Editing a minibinder against a Streptomyces N-acetyltransferase

The target is a Streptomyces protein N-acetyltransferase of the RimJ/RimL family.

Target sequence: MMPLPPLAVPATVTAPALRLRPWSAADLTELADVFPLPGAPEEWLAAETRGRAAGERQGFAMRAETAGAAPRLVGHLVLKTPAAGPREVGYWTAEAARGTGVATRALRALTTHVRDQTDLRELRLLHQEDNTASCRVAEKSGYVFSRVLPAFPPAFPRDGHLHVRHLTG

Starting binder sequence: MLTEEEIREKISRYLEKNGIIPLLQSSEEGGNYIHIALYDIVDSYMDGEIDEEEVDKLLEELVKEYRKEVFGED

Predicted starting complex, target first:
């Protein structure tokens, strides 16, 4: 699959513009400040970089642009394209930016681009059953609830909710 | 041909033996595609699209990908 270009989300009356750009080594200091996952941010960034180079991940740093200020890192959005497995979207939002619509706005932009510029026919979004924030992001982005994926211990001790976005038409 | 319970048990034991540990995850983790992929593997096997040897190969690839994402391994 061809690499996705940087993406832009225009500002609205209530929200700043977003820029979605590939991660780079220069992002490490800001990433370390907001990194929400277990493990070391430098190892995560190295793995993200390798995955992009291998064509297995199309990951983006999400930055909010406010006039007169440097763009602020607000999260991560990824299209996962593993050799064996489905096309999936994933994201995380910096704690300070949660509840401001960043994930939904970025996911809509990615989804529209993939629909218009690729031959992919569907995208998947999986969240844990109790993750109501991700459920709302999925619904607002047109990722329709599909089914429950029962827990698969040890890696997945809780049920997952699968949402699907069809891209045909 | 294994039953769905038998193939799921086989997969679960394979994951455990290969150090796949439970993740405490927010909405923003890199492990979720594995859950989808495991279900797709089970579905493909139960539909007769792949055999047990191909299941084993797909699991090996999936664990390798998981370890790249979570532990930064090559």

All structures and binding outcomes here are computed predictions, and none comes from an assay.

The first variant changes binder proline 22 to tryptophan, histidine 35 to tyrosine and glutamate 65 to lysine. Checked in silico, it looks like a downgrade from its parent, the starting design. In the parent, Pro22 rests against target Pro154 and Pro157, while His35 fits among target Leu126, Leu149 and Phe156 and hydrogen-bonds to the backbone of Pro150. Lys65 might relieve repulsion from target Glu56, but the two larger rings may fit poorly. The variant cannot be placed reliably on the target, so its contacts are unknown.

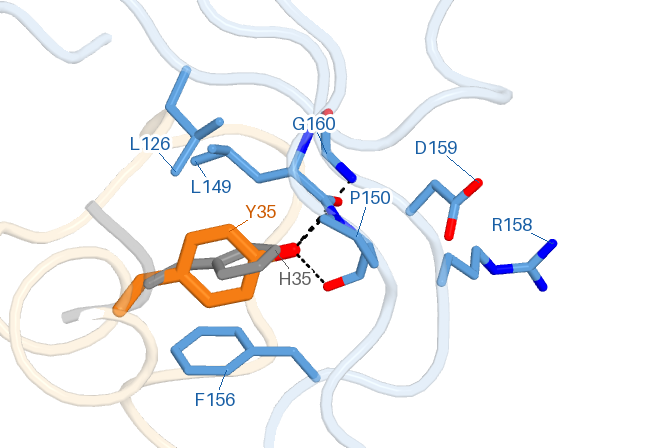
Histidine 35 to tyrosine near target Leu126, Leu149, Pro150 and Phe156, with the old side chain gray, the new one orange and target residues blue. Each close-up shows one of several predicted models, with close polar atoms joined by dashes; some don't hold up in repeat predictions, and the text doesn't count them.

With isoleucine 36 changed to valine, predicted recognition of the target is poorer. Ile36, in the binder's third helix, lies against target Pro86, Glu88 and Leu126. Valine keeps the branched shape but is one carbon shorter, so it probably fills this space less well.

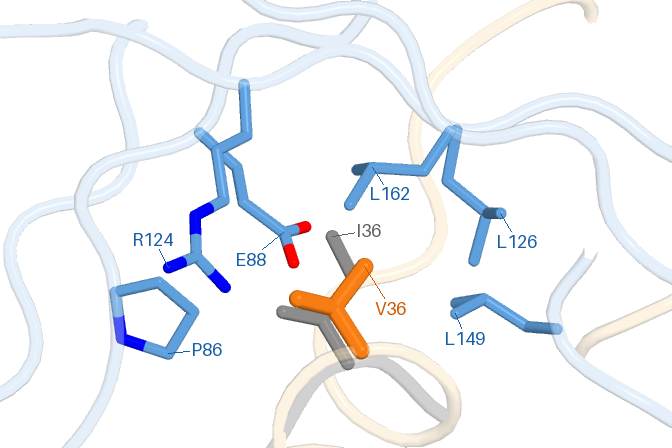
Isoleucine 36 to valine, with target Pro86, Glu88 and Leu126.

Changing glutamine 25 to leucine, tyrosine 33 to tryptophan and leucine 38 to lysine gives a binder expected to be looser than the parent. Gln25 only grazes target Gln128, but Tyr33 leans on target Pro82, and Leu38 meets target Phe152 and Phe156. Burying a charged lysine there could be costly, although the edits' effects cannot be separated.

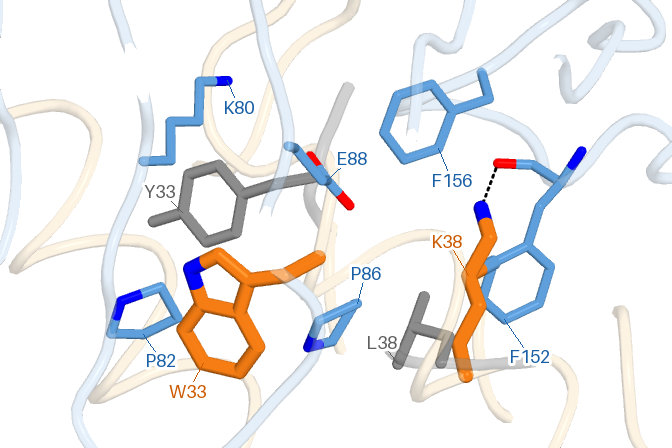
Tyrosine 33 to tryptophan and leucine 38 to lysine, with target Pro82, Glu88, Phe152 and Phe156.

Aspartate 74 to asparagine, set against the parent, gives stronger predicted binding. Asp74, the binder's last residue, forms a salt bridge with target Arg50, whereas the neutral Asn74 has no lasting contact. The bridge from binder Lys68 to target Glu56 also disappears. Elsewhere, binder Gly31 gains backbone hydrogen bonds to target Lys80 and Leu126, and binder Asn32 meets target Phe156. Releasing the tail may let the third helix settle differently. This variant becomes the parent.

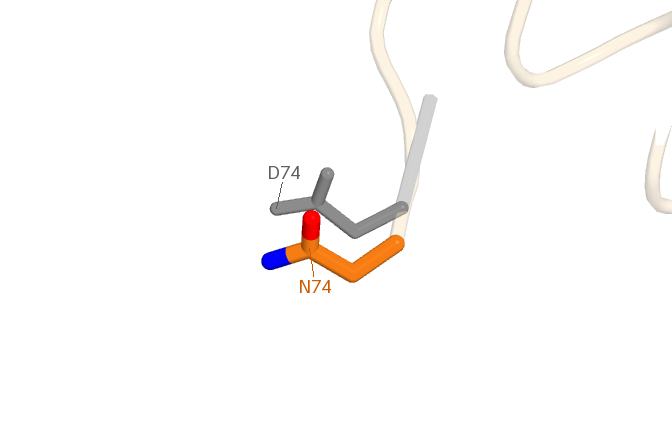
Aspartate 74 to asparagine, with the old binder laid onto the new pose and no target residue near enough to draw.

Evaluating isoleucine 21 to glutamine, asparagine 32 to aspartate and aspartate 40 to proline together predicts far poorer binding. In the parent, Ile21 covers target Pro154 and Ala155, Asn32 touches target Phe156, and Asp40 just reaches target Arg147. Each edit has a plausible cost: a polar amide on a nonpolar patch, a negative charge beside an aromatic ring, and a proline within a helix.

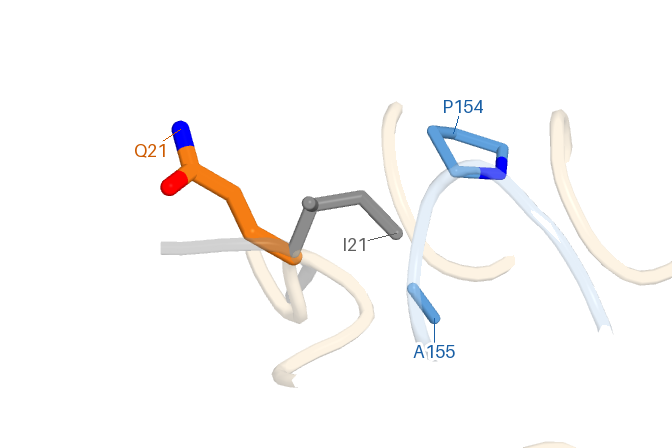
Isoleucine 21 to glutamine, laid onto the parent's pose beside target Pro154 and Ala155.

Tyrosine 33 to serine, checked computationally, looks like a large step down. Tyr33 sets its ring against target Pro82 and makes a backbone hydrogen bond to target Glu88. Serine could still offer that backbone bond, so the missing ring is the likelier cause, though no dependable model of the complex confirms it.

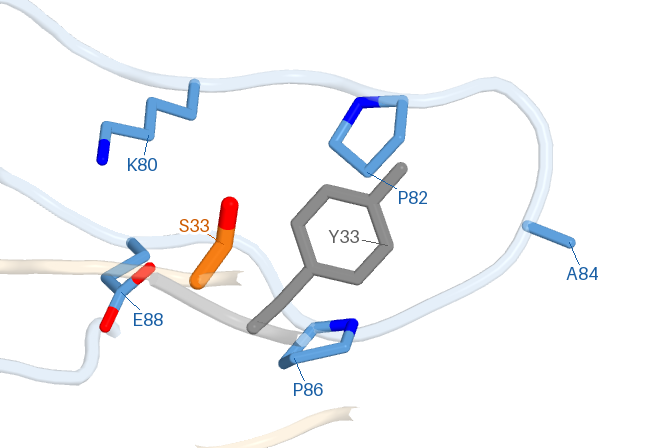
Tyrosine 33 to serine, with target Lys80, Pro82 and Glu88.

In the variant changing isoleucine 21 to threonine, leucine 24 to methionine and tyrosine 39 to phenylalanine, modelled recognition is much poorer. All three original residues touch one target loop: Ile21 at Pro154 and Ala155, Leu24 at Phe156, and Tyr39 at Pro150. The hold on this loop may depend on exact side-chain shapes, but no single edit can be blamed.

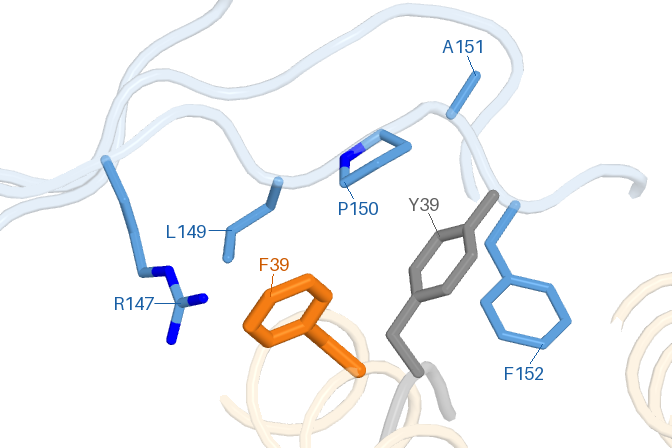
Tyrosine 39 to phenylalanine, with target Leu149, Pro150, Ala151 and Phe152.

Isoleucine 21 to valine alone yields a binder predicted to be looser than the parent. The shorter side chain presumably covers less of target Pro154 and Ala155. Reduced nonpolar contact would also fit the earlier variants carrying glutamine or threonine here.

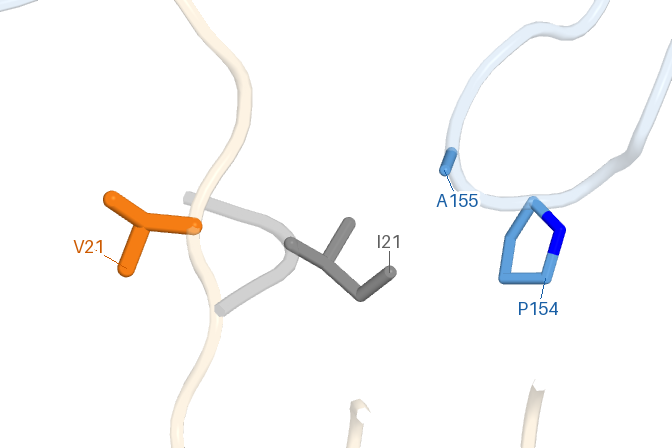
Isoleucine 21 to valine, superimposed on the parent's pose near target Pro154 and Ala155.

The next variant combines serine 27 to leucine, histidine 35 to tyrosine and valine 70 to aspartate. Against the parent, its computed binding is weaker. The loop residue Ser27 has no stable partner, and Val70 bonds to target Arg50 through its backbone. Replacing the well-surrounded His35 is again a suspect, although other edits again accompany it.

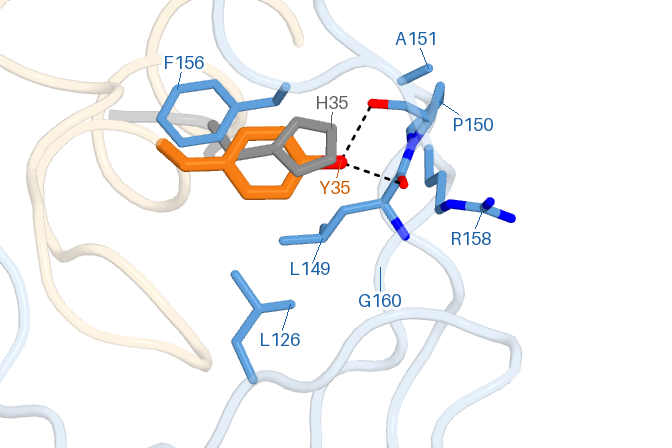
Histidine 35 to tyrosine, with target Leu126, Leu149, Pro150 and Phe156.

Modelling serine 26 to methionine, isoleucine 34 to alanine and histidine 35 to leucine suggests poorer binding. Ser26 merely brushes target Pro38, whereas Ile34 and His35 both press against target Phe156. Alanine offers less surface, and a leucine side chain cannot reproduce histidine's hydrogen bond to the target Pro150 backbone. Either loss could contribute.

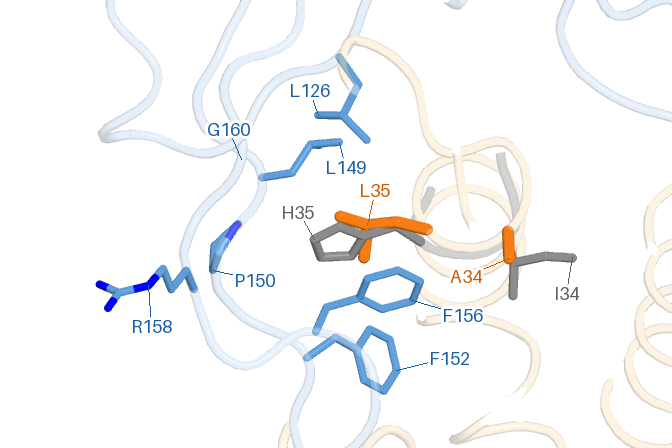
Histidine 35 to leucine and isoleucine 34 to alanine, with target Leu126, Pro150 and Phe156.

Glutamate 28 to proline, glutamate 29 to glutamine and phenylalanine 71 to histidine together look like a major downgrade in silico. The original residues make only glancing contact with target Leu37, Tyr91 and Arg50, respectively, which does not explain so large a loss.

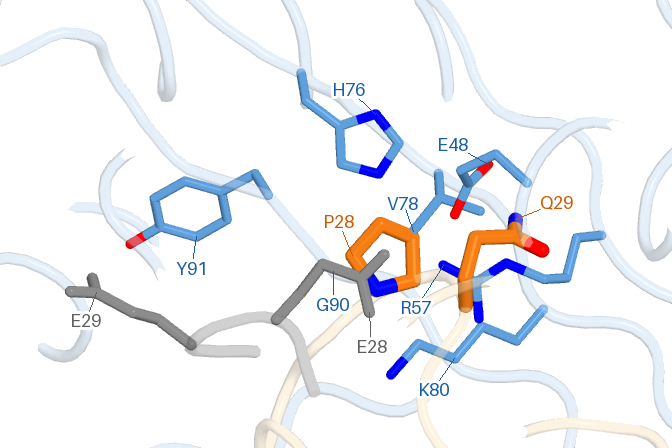
Glutamate 29 to glutamine and glutamate 28 to proline, laid onto the parent's pose near target Arg57, Lys80 and Tyr91.

With only glutamate 28 changed to methionine, predicted recognition is far poorer. The light contact of Glu28 with target Leu37 offers little explanation. Its charge may matter, since acidic residues near the start of a helix often stabilize it.

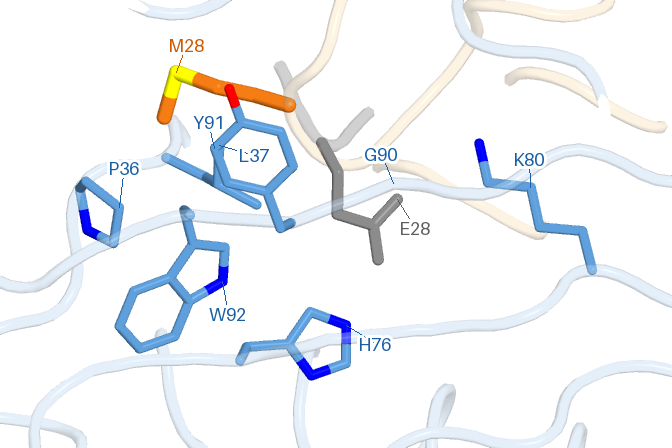
Glutamate 28 to methionine, with target Leu37, Lys80, Tyr91 and Trp92.

Glutamate 28 to isoleucine produces a binder expected to be much looser than the parent. No trustworthy bound arrangement emerges. Flexible and branched nonpolar replacements now fare alike, suggesting that this position needs charge or polarity.

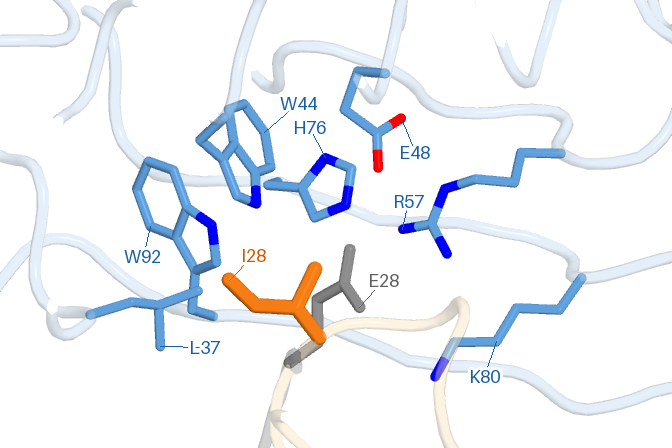
Glutamate 28 to isoleucine, superimposed on the parent's pose near target Leu37, Trp44, Arg57 and Lys80.

Another variant changes glutamate 4 to arginine, arginine 8 to lysine and glycine 30 to methionine. Compared with the parent, its predicted binding is far stronger. Gly30 only skims target Leu126 and His127, whereas Met30 lies against target Trp44, Ala47 and Arg57. Binder Glu29 gains a salt bridge to target Arg57 and a backbone hydrogen bond to target Lys80. Meanwhile, binder Gly31 loses its backbone bonds to the target, and binder Asn32 shifts from target Phe156 to Leu126.

In the first helix, Lys8 retains the contact with target Phe152, and Arg4 brings a like charge near target Arg147, where Glu4 had no regular partner. Met30, whose flexible, sulfur-containing chain suits an aromatic surface, is thus a plausible source of the gain, but no variant isolates it. All three edits pass into the new parent.

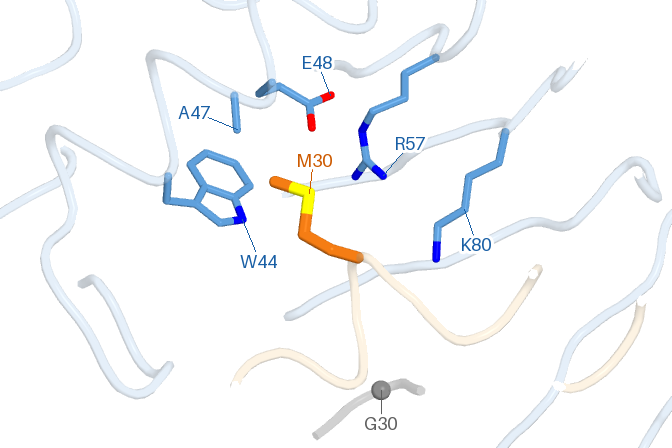
Glycine 30 to methionine near target Trp44, Ala47 and Arg57, with the old binder laid onto the new pose.

Calculations on isoleucine 21 to valine, asparagine 32 to serine and isoleucine 36 to valine suggest far poorer binding. In this parent, Ile21 still covers target Pro154 and Ala155, and Asn32 hydrogen-bonds to the target Leu126 backbone. Ile36 nestles among target Pro86, Glu88, Arg124, Leu126, Leu149 and Leu162. Each valine edit is unfavorable alone in an earlier parent, and serine may be too short to keep the hydrogen bond.

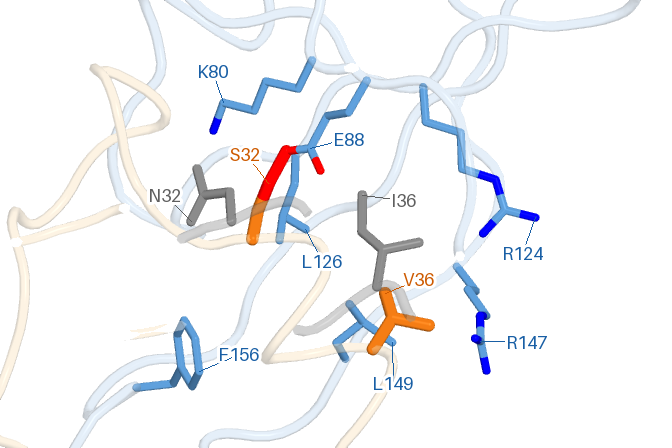
Isoleucine 36 to valine and asparagine 32 to serine, with target Glu88, Arg124, Leu126 and Leu149.

Serine 26 to phenylalanine, checked by computation, looks like a large downgrade. Phe26 makes fuller contact with target Pro38 than serine does, and binder Asn32 gains a hydrogen bond to target Gln128. However, binder Met30 leaves target Trp44 and Ala47, and binder Gln25 loses its bond to the target Pro154 backbone. The bulky ring appears to win a local contact by disturbing more valuable ones, and the parent is kept.

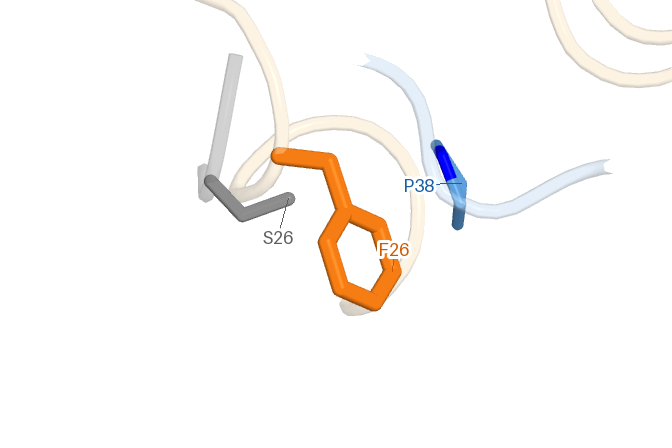
Serine 26 to phenylalanine beside target Pro38, with the old binder laid onto the new pose.

The best design overall carries glutamate 4 to arginine, arginine 8 to lysine, glycine 30 to methionine and aspartate 74 to asparagine. It is predicted to bind far better than the starting design, and its interface is modelled with confidence.

Final binder sequence: MLTREEIKEKISRYLEKNGIIPLLQSSEEMGNYIHIALYDIVDSYMDGEIDEEEVDKLLEELVKEYRKEVFGEN

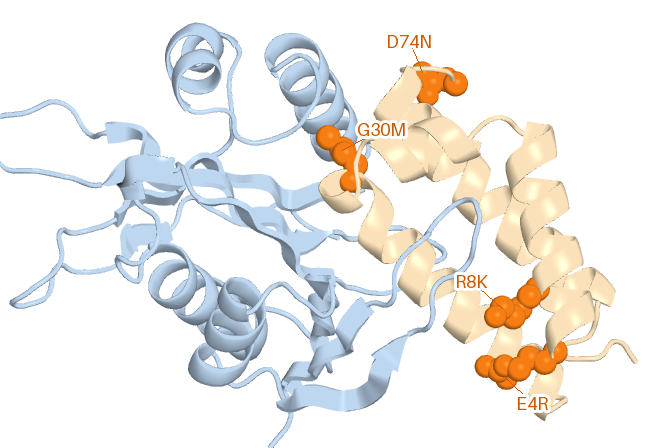
The whole final complex, with the target pale blue, the binder pale orange and side chains that differ from the start as orange spheres.

The predictions favor a binder whose third helix carries the interface. Single edits support a ring at position 33 against target Pro82, isoleucine over valine at 36 beside target Leu126, and glutamate at 28, which in the final model hydrogen-bonds to target Gln128. Combined edits point, less certainly, to methionine at 30 against target Trp44, and to Asn32 and His35 as partners for the target backbone. The final model also pairs binder Glu29, Asp40 and Asp43 with target Arg57, Arg124 and Arg147, respectively.

The predictions also favor covering the target loop from Pro150 to Phe156 with nonpolar and aromatic side chains, notably binder Ile21, supported by Leu24, Ile34, Leu38 and Tyr39. At the tail, they prefer neutral asparagine at 74 to the salt-bridging aspartate. They argue against shortening the isoleucines at 21 and 36, removing the ring at 33, making position 28 nonpolar, or placing a bulky ring at 26.